# Meeting an acidic helix and a greasy loop on YceD

The target is the large ribosomal RNA subunit accumulation protein YceD from Gammaproteobacteria; the sequence shown may be one domain of it. The site poses a mixed chemical problem. One target helix offers acids (D119, D123, E124) beside greasy residues (I126, L127). Strands and loops add E95, E106 and D111, along with the hydrophobic L98, L109 and I131. Another target helix brings M36, but also the positively charged R32. A binder must pair charges and bury oily surface at once.

Target: MSDPLPEFIEVDRFAAKGGHLEGGYAVAGLKRLEQMVAEPAGDIRFALNFRRDDEGRSRISGEIQGEVVLTCQRCLRRYRQALAGTVDLTALADERRLTDIPGDSEPLLTDGQPVRLADLVEDEAILALPIVALHPQCSPPEHDRSGGSEESPFAVLKRNR

The starting binder is a minibinder of 65 residues. Its helix 3 carried arginines facing the target's acids, with L50 and I55 between them, while helix 2 placed F25 and F28 near I131.

Starting binder: QDYFDEAREEVLDFARRFREEDEPFRRFVARLLGLIDDAEARGASRREALRLLRIARRLFKQRAR

Computed backbone of the complex, before any changes:
Amino acid sequence: MSDPLPEFIEVDRFAAKGGHLEGGYAVAGLKRLEQMVAEPAGDIRFALNFRRDDEGRSRISGEIQGEVVLTCQRCLRRYRQALAGTVDLTALADERRLTDIPGDSEPLLTDGQPVRLADLVEDEAILALPIVALHPQCSPPEHDRSGGSEESPFAVLKRNR
Amino acid sequence: QDYFDEAREEVLDFARRFREEDEPFRRFVARLLGLIDDAEARGASRREALRLLRIARRLFKQRAR
């Protein structure tokens, strides 16, 4: 039974036994991701498989999926942004081996230490963020049907870059 | 050179190539540079620095396709 997620993963041990982990983290509490989103709502789900490759390297593959709340840069309303990403990592204890990574994999430097699972998932979520957040069908705020109901145009201008 | 410097250089090089992008792009770049600077100032591990470098390099993948 593995209902609770481990906080730390000994990657080589999980890879040796072909381990599988899946679960989720609330965005609230993923501190780096929180800095990149509009509010700490939503969650990031993941499914990861651990294996040893023919070269004896520990590999992590899988997916992340989730939703975050971003501010649309066109209409300035908050919206839910779906996130999805593919995980393909090769764990390395020795950073001098960074060039030995399979061509379609990314390095995960462990320094011989357990890896915090939440940090790994948070990295992949940050990588899945759109560079410019735009929800699909938005109009600029000046096209609102109630354009005369703006509270303070000067406050908006003062907050502008 | 360490991974923080490499990550910073990747983000700056990316930003220079796309400097005519609108303000939301520049804000995203500024936030990412802030994450890198903050992590370095707190003495984050080389593991964390490499993760930031991965994020920086992904920016080119997203824009180069």

Structures and outcomes alike were computed, and none has been measured. Each step below is compared with the parent, the best design so far.

## Helix 3 along the acidic helix

The first step made one change in helix 3, I55A. It was computed to be unfavorable, so the parent stayed. In the parent, I55 lay against the target's I126 and L127. The variant gave no reliable placement, so its contacts cannot be read. Alanine is much smaller than isoleucine, and probably left part of that greasy surface uncovered.

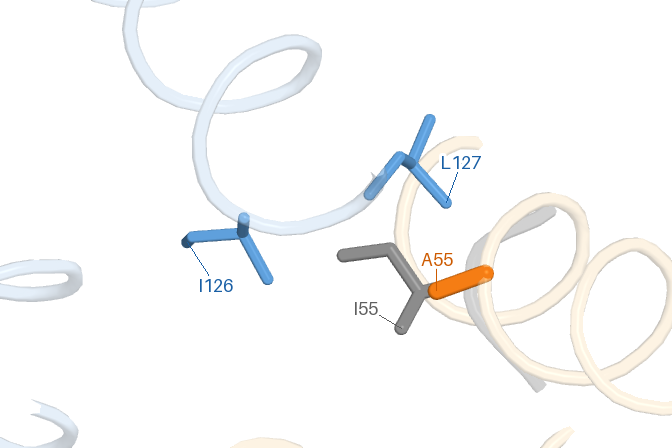
I55A, with the old side chain in gray, the new one in orange and the target's I126 and L127 in blue. The close-ups each come from a single predicted structure, whose polar contacts are dashed; a bond that most other predictions lack is treated as absent in the text.

The next step was R47P, near the start of helix 3. It was computed to be favorable and became the parent. R47 had used its side chain to hydrogen-bond to the backbone of the target's L109, T110 and P114. P47 gave that up and rested against L109 and D111 instead, while the binder's R58 gained a salt bridge with E106. Proline is rigid and is tolerated in the first turn of a helix, which may have helped here.

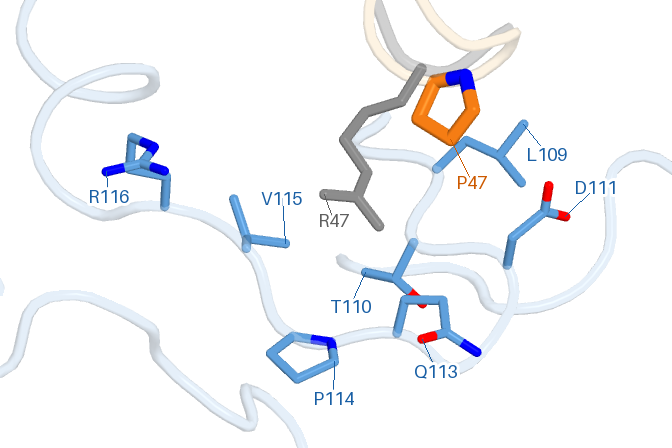
R47P, shown with the target's L109, T110, D111, Q113, P114, V115 and R116.

R51K followed, in the middle of helix 3. It was computed to be strongly unfavorable, and the parent was kept. R51 had formed a salt bridge with the target's D123 and lain along L108 and D123, despite sitting close to the like-charged R32. The lysine variant could not be placed with confidence. Because lysine is also positive, loss of charge cannot be the reason; arginine's broader, flat charged group may be what suits this spot.

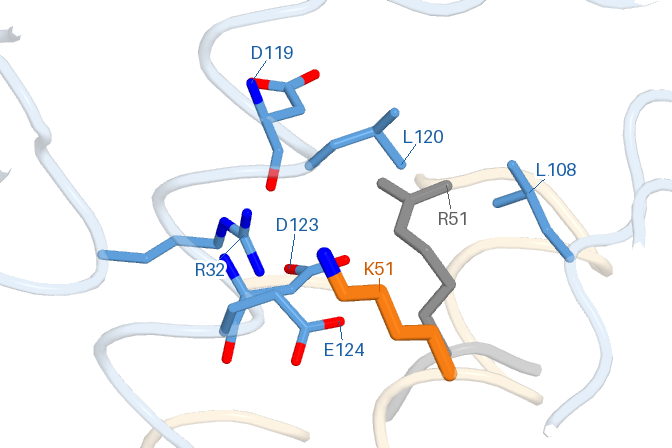
R51K, laid onto the earlier design's pose, with the target's R32, L108, D119, L120, D123 and E124.

Two changes on helix 3 came together next, R51N and R58F. The pair was computed to be strongly unfavorable and was not carried forward. The parent's R51 paired with D123, and its R58 paired with E106 while covering L127. Again the model settled on no dependable pose. Both changes removed a positive charge facing target acids, a likely source of trouble, but their shares cannot be separated.

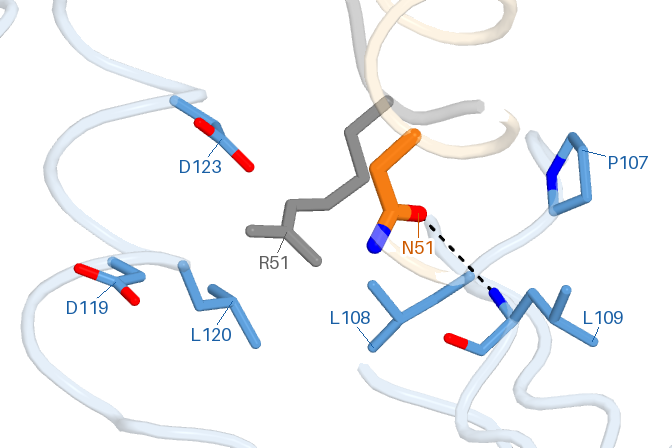
R51N, with the target's P107, L108, L109, D119, L120 and D123.

## Helix 2 beside Q73 and I131

This step combined F25Y and R27E in helix 2 with R63N near the end of helix 3. Together they were computed to be favorable, and all three entered the parent. Y25 kept the old contact with the target's I131 and added V132. R27 had no lasting contact, and E27 only grazed Q73. N63 stayed against I131, as R63 had. Elsewhere, R51 lost its touch on L108. Tyrosine keeps the aromatic ring and adds a polar hydroxyl, which may suit a loop edge, but no single change can claim the gain.

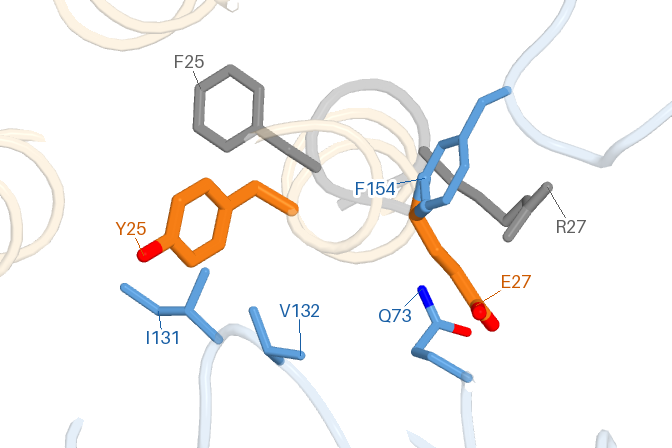
F25Y and R27E, with the target's Q73, I131, V132 and F154.

## Position 50 and the L98 to L109 patch

R42T, late in helix 2, was paired with L50Q in helix 3. The result was computed to be neutral, neither favorable nor unfavorable, and the parent stayed. R42 had only grazed the target's R32, and T42 lost even that. Q50 covered L98 and L109 just as L50 had, while F28 gained contact with P130 and R51 with L108. Glutamine is close to leucine in size, which may be why the patch stayed covered.

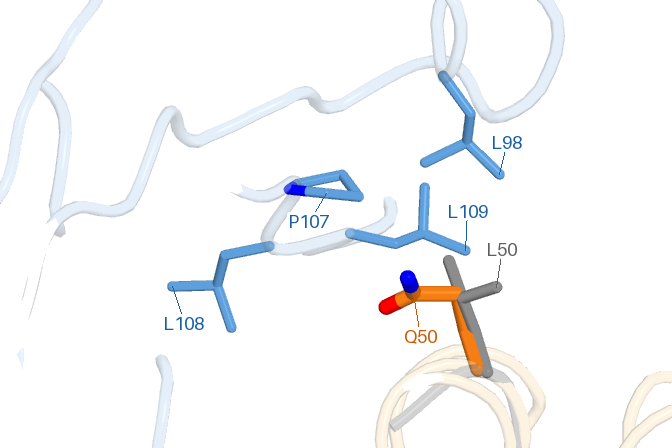
L50Q, with the target's L98, P107, L108 and L109.

Position 50 changed again in the next step, L50F, alongside L59V further down helix 3. This pair was computed to be favorable and became the parent. F50 held L98 and L109 and reached P107 as well. V59 grazed I131 no more firmly than L59 had. R46 regained a salt bridge with D111, P47 met T110, and R51 met L108. The larger, flat ring of phenylalanine probably covers this patch better than leucine, though L59V came with it.

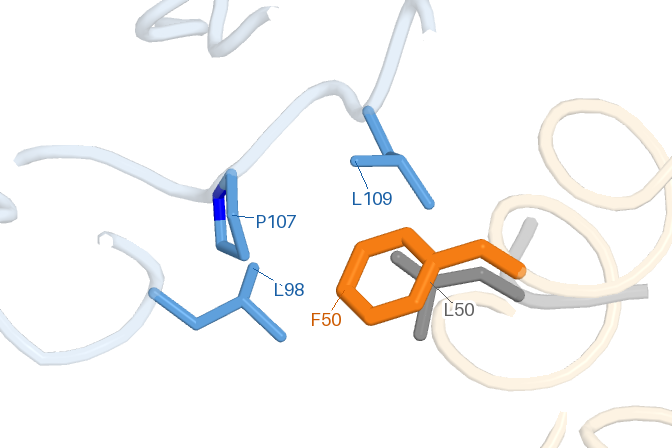
L50F, with the target's L98, P107 and L109.

## R51 and the outer edge of helix 2

Three changes were made at once: D22H in helix 2, and R51Y and V59T in helix 3. The set was computed to be unfavorable, leaving the parent in place. R51 had held salt bridges with the target's D119 and D123; Y51 kept only a contact with D123. H22 lost a faint touch on L157, whereas T59 settled against I131 and R31 gained a hydrogen bond to the backbone of V37. F28, R54 and I55 each lost one contact. Tyrosine carries no positive charge to answer the two acids, a probable part of the cost.

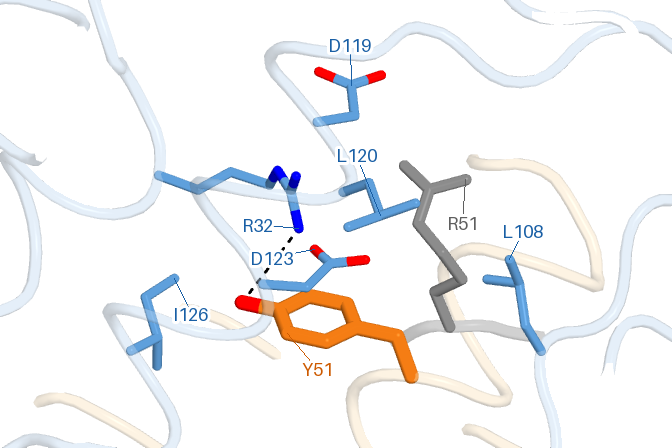
R51Y, with the target's R32, L108, D119, L120, D123 and I126.

D22Q and L32M in helix 2 were then tried with Q62E in helix 3. The combination was computed to be unfavorable, and the parent remained. D22 had grazed L157, and Q22 did not. M32 sat more firmly on the target's M36 than L32 had, and position 62 had no lasting contact either way. The contacts do not explain this result.

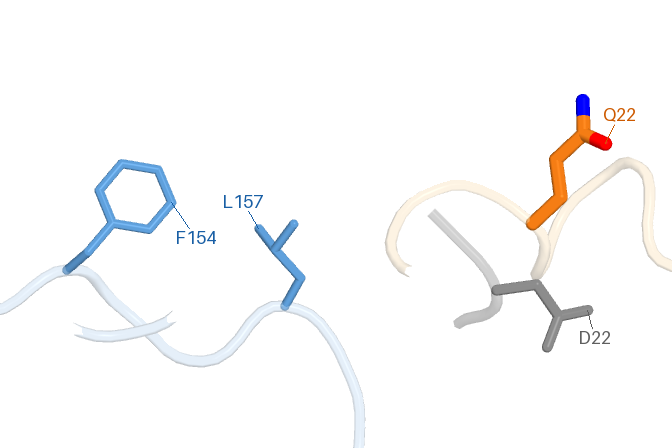
D22Q, with the target's F154 and L157.

## Helix 2 over M36 and Q73

The next pair was F28H in helix 2 and F60L in helix 3. It was computed to be favorable, and both changes joined the parent. F28 had covered the target's M36, L129 and I131. H28 kept the last two and let go of M36, which the binder's L32 now covered. Position 60 touched nothing before or after. Histidine is a smaller, more polar ring than phenylalanine, and may have made room for L32, but F60L was not tested apart from it.

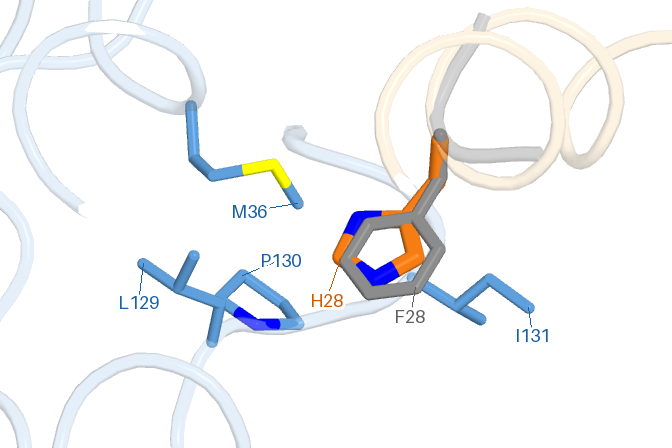
F28H, with the target's M36, L129, P130 and I131.

P24A and R31K, both in helix 2, came next. They were computed to be unfavorable together, and the parent held. P24 had made a hydrogen bond to the target's Q73 through its own backbone while resting on V132; A24 kept only V132. R31 had used its side chain to hydrogen-bond to the backbone of Q35 and had covered M36; K31 kept only M36. E27 gained a hydrogen bond to Q73. These contacts alone do not show which change mattered.

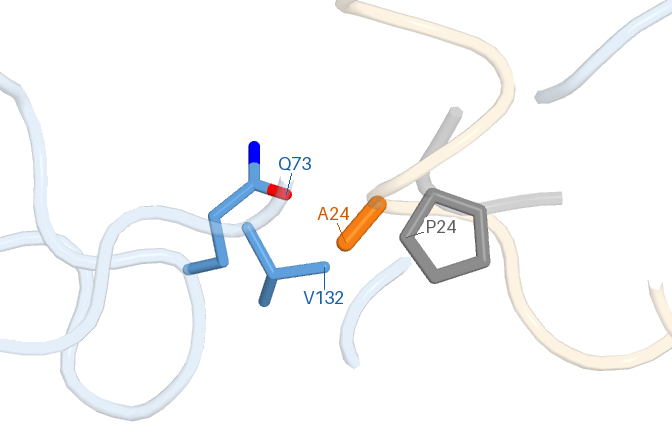
P24A, with the target's Q73 and V132.

## R46, P24 and R31

R46I and I55M, both in helix 3, formed the next step. The pair was computed to be strongly unfavorable, so the parent stayed. R46 had bridged the target's E95 and D111, while I46 merely skimmed E95 and L109. M55 kept all of I55's contacts with D123, I126 and L127. Y3 also lost L109, and R51 its packing on D123. An uncharged isoleucine cannot pair with two acids, so R46I is the likelier culprit, though this step does not prove it.

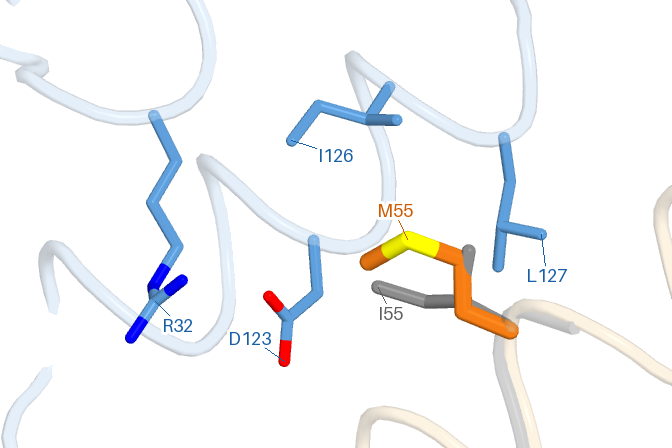
I55M, with the target's R32, D123, I126 and L127.

D2S, in the loop at the start of the binder, was joined with R31K. The outcome was computed to be about level with the parent, which was kept. Position 2 had no lasting contact in either design. K31 again lost the hydrogen bond to the backbone of Q35 but stayed against M36. Lysine is still long and positively charged, which may be enough at this position.

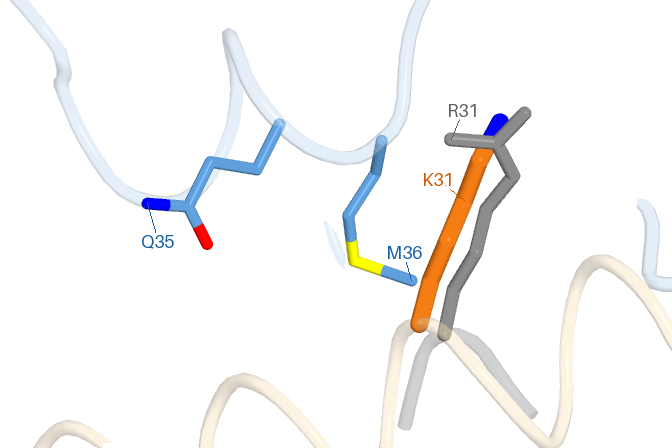
R31K, with the target's Q35 and M36.

P24A returned, this time with R46D. The pair was computed to be strongly unfavorable and went no further. The parent's P24 contacts with Q73 and V132, and its R46 bridges to E95 and D111, have no readable counterpart, since the variant's pose was not trustworthy. Aspartate would put a negative charge beside two target acids, and the expected repulsion may account for much of the loss.

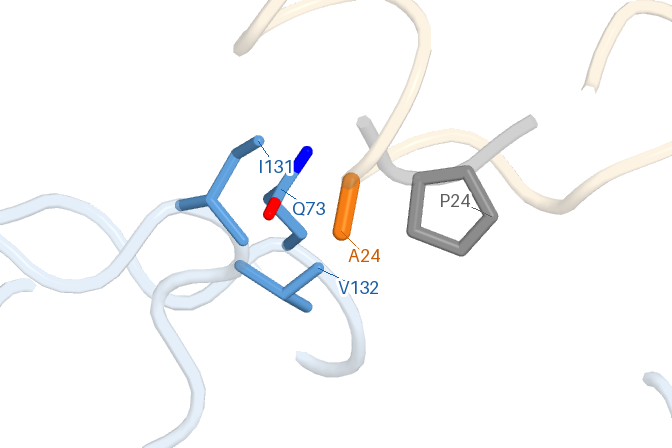
P24A, laid onto the earlier design's pose, with the target's Q73, I131 and V132.

The following step tested P24A alone. It was computed to be unfavorable, and the parent stayed. A24 kept both the backbone hydrogen bond to Q73 and the contact with V132, so the contacts do not explain the loss. Alanine lacks proline's rigid ring, and a less firmly held start to helix 2 is one possible reason.

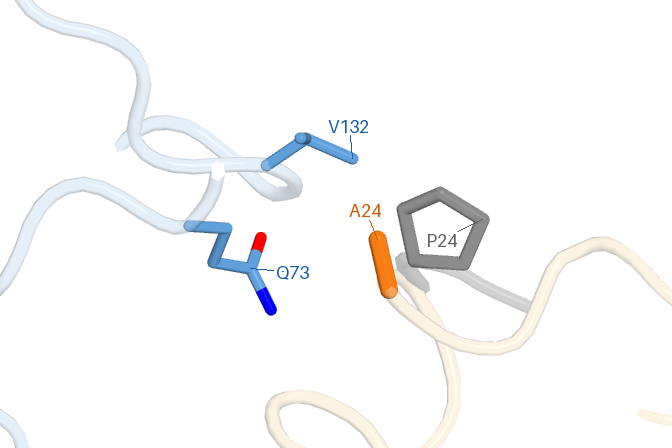
P24A, with the target's Q73 and V132.

## Around E106, M36 and P107

Two helix 3 changes, E48Q and R54Q, were made together. They were computed to be unfavorable, and the parent was retained. R54 had bridged the target's E106 and E124 and covered L89. Q54 hydrogen-bonded to E106 and to the backbone of P107 instead. Q48 brushed D119, where E48 had brushed R32. R51 exchanged its bridge to D119 for one to E124 and lost L108, while R31 gained a hydrogen bond to the backbone of V37. Glutamine can hydrogen-bond but carries no charge for the acids, which may explain part of the loss.

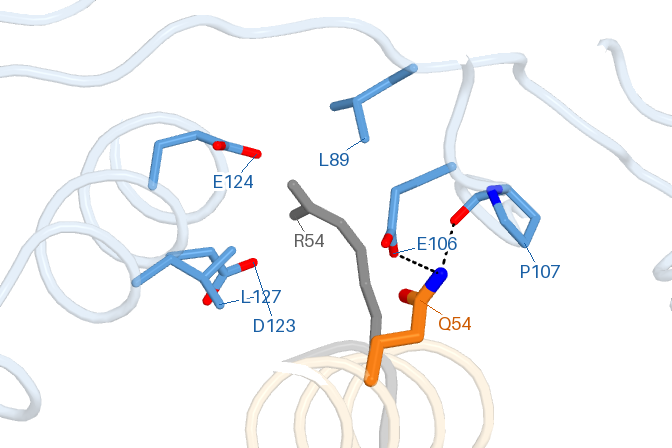
R54Q, with the target's L89, E106, P107, D123, E124 and L127.

Y25F and L32I, both in helix 2, came next. The pair was computed to be unfavorable, and the parent stayed. F25 touched I131 and V132 just as Y25 had. I32 only skimmed M36, which L32 had covered. P24 lost its backbone hydrogen bond to Q73, though it now rested on that residue; H28 lost L129, and L35 lost Q35. Isoleucine branches closer to the backbone than leucine and may reach M36 less well, but Y25F could also have contributed.

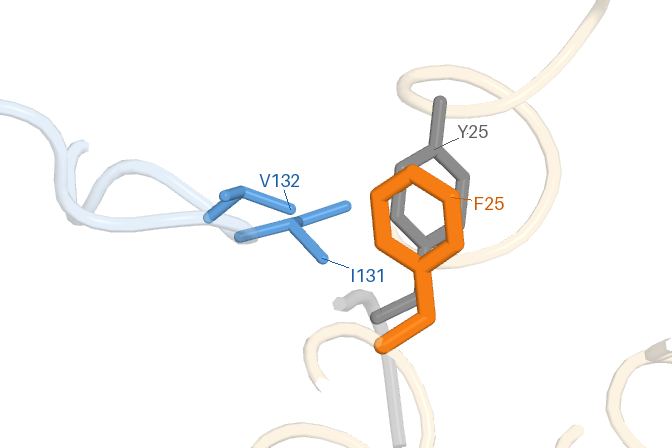
Y25F, with the target's I131 and V132.

H28M in helix 2 was combined with F50W in helix 3. The result was computed to be strongly unfavorable, and the parent was unchanged. W50 kept L98, P107 and L109 and added a side-chain hydrogen bond to the backbone of P107. M28 exchanged L129 for M36 and kept I131, while R54 lost L89. On contacts alone the variant looks sound, so they do not explain the result; tryptophan's extra bulk may fit poorly.

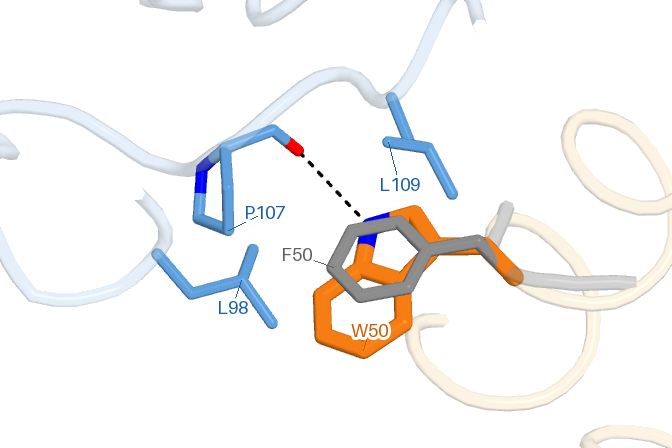
F50W, with the target's L98, P107 and L109.

The best design overall was therefore the parent that arose from F28H and F60L. It also carried R47P, F25Y, R27E, R63N, L50F and L59V, and was computed to be far more favorable than the starting binder, with a confidently predicted interface.

Final binder: QDYFDEAREEVLDFARRFREEDEPYREHVARLLGLIDDAEARGASRPEAFRLLRIARRVLKQNAR

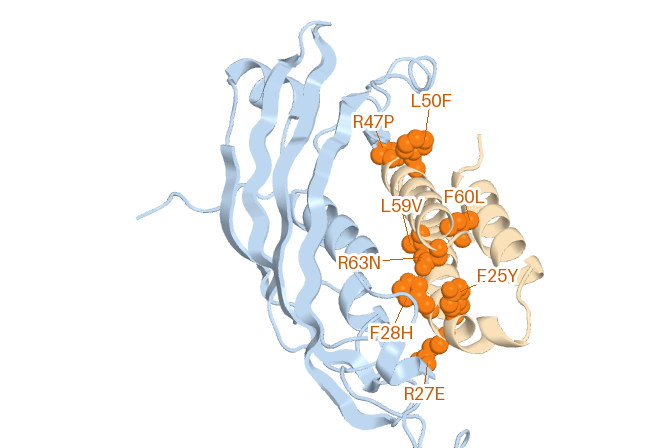
The whole final complex, with the target in pale blue, the binder in pale orange and the side chains that differ from the start as orange spheres.

## What this target wants from a binder

The predictions favor arginine wherever helix 3 faces the target's acids. R51, between D119 and D123, is the clearest case: lysine alone was strongly unfavorable, and asparagine and tyrosine also lost, though in company. R46, facing E95 and D111, and R54, facing E106 and E124, look similar, but their replacements were never tested alone. The predictions advise against neutral or acidic side chains at these positions.

Between the arginines, the surface wants hydrophobic cover. Isoleucine at 55 suits I126 and L127, and shrinking it to alanine was unfavorable. At 50, phenylalanine is favored over L98, P107 and L109; glutamine was tolerated in its pairing, while tryptophan appeared only in a failed one.

Near Q73, proline at 24 is worth keeping, since alanine was unfavorable even alone. Proline at 47 is favored on equally direct evidence. Tyrosine at 25, histidine at 28 and leucine at 32 suit the I131 loop and M36 in the best design, but each was judged only alongside other changes. Position 31 seems more forgiving, since lysine there, paired with D2S, cost nothing noticeable.

A final caution is that contacts are an incomplete guide. Several variants kept or even gained them and were still predicted to be worse.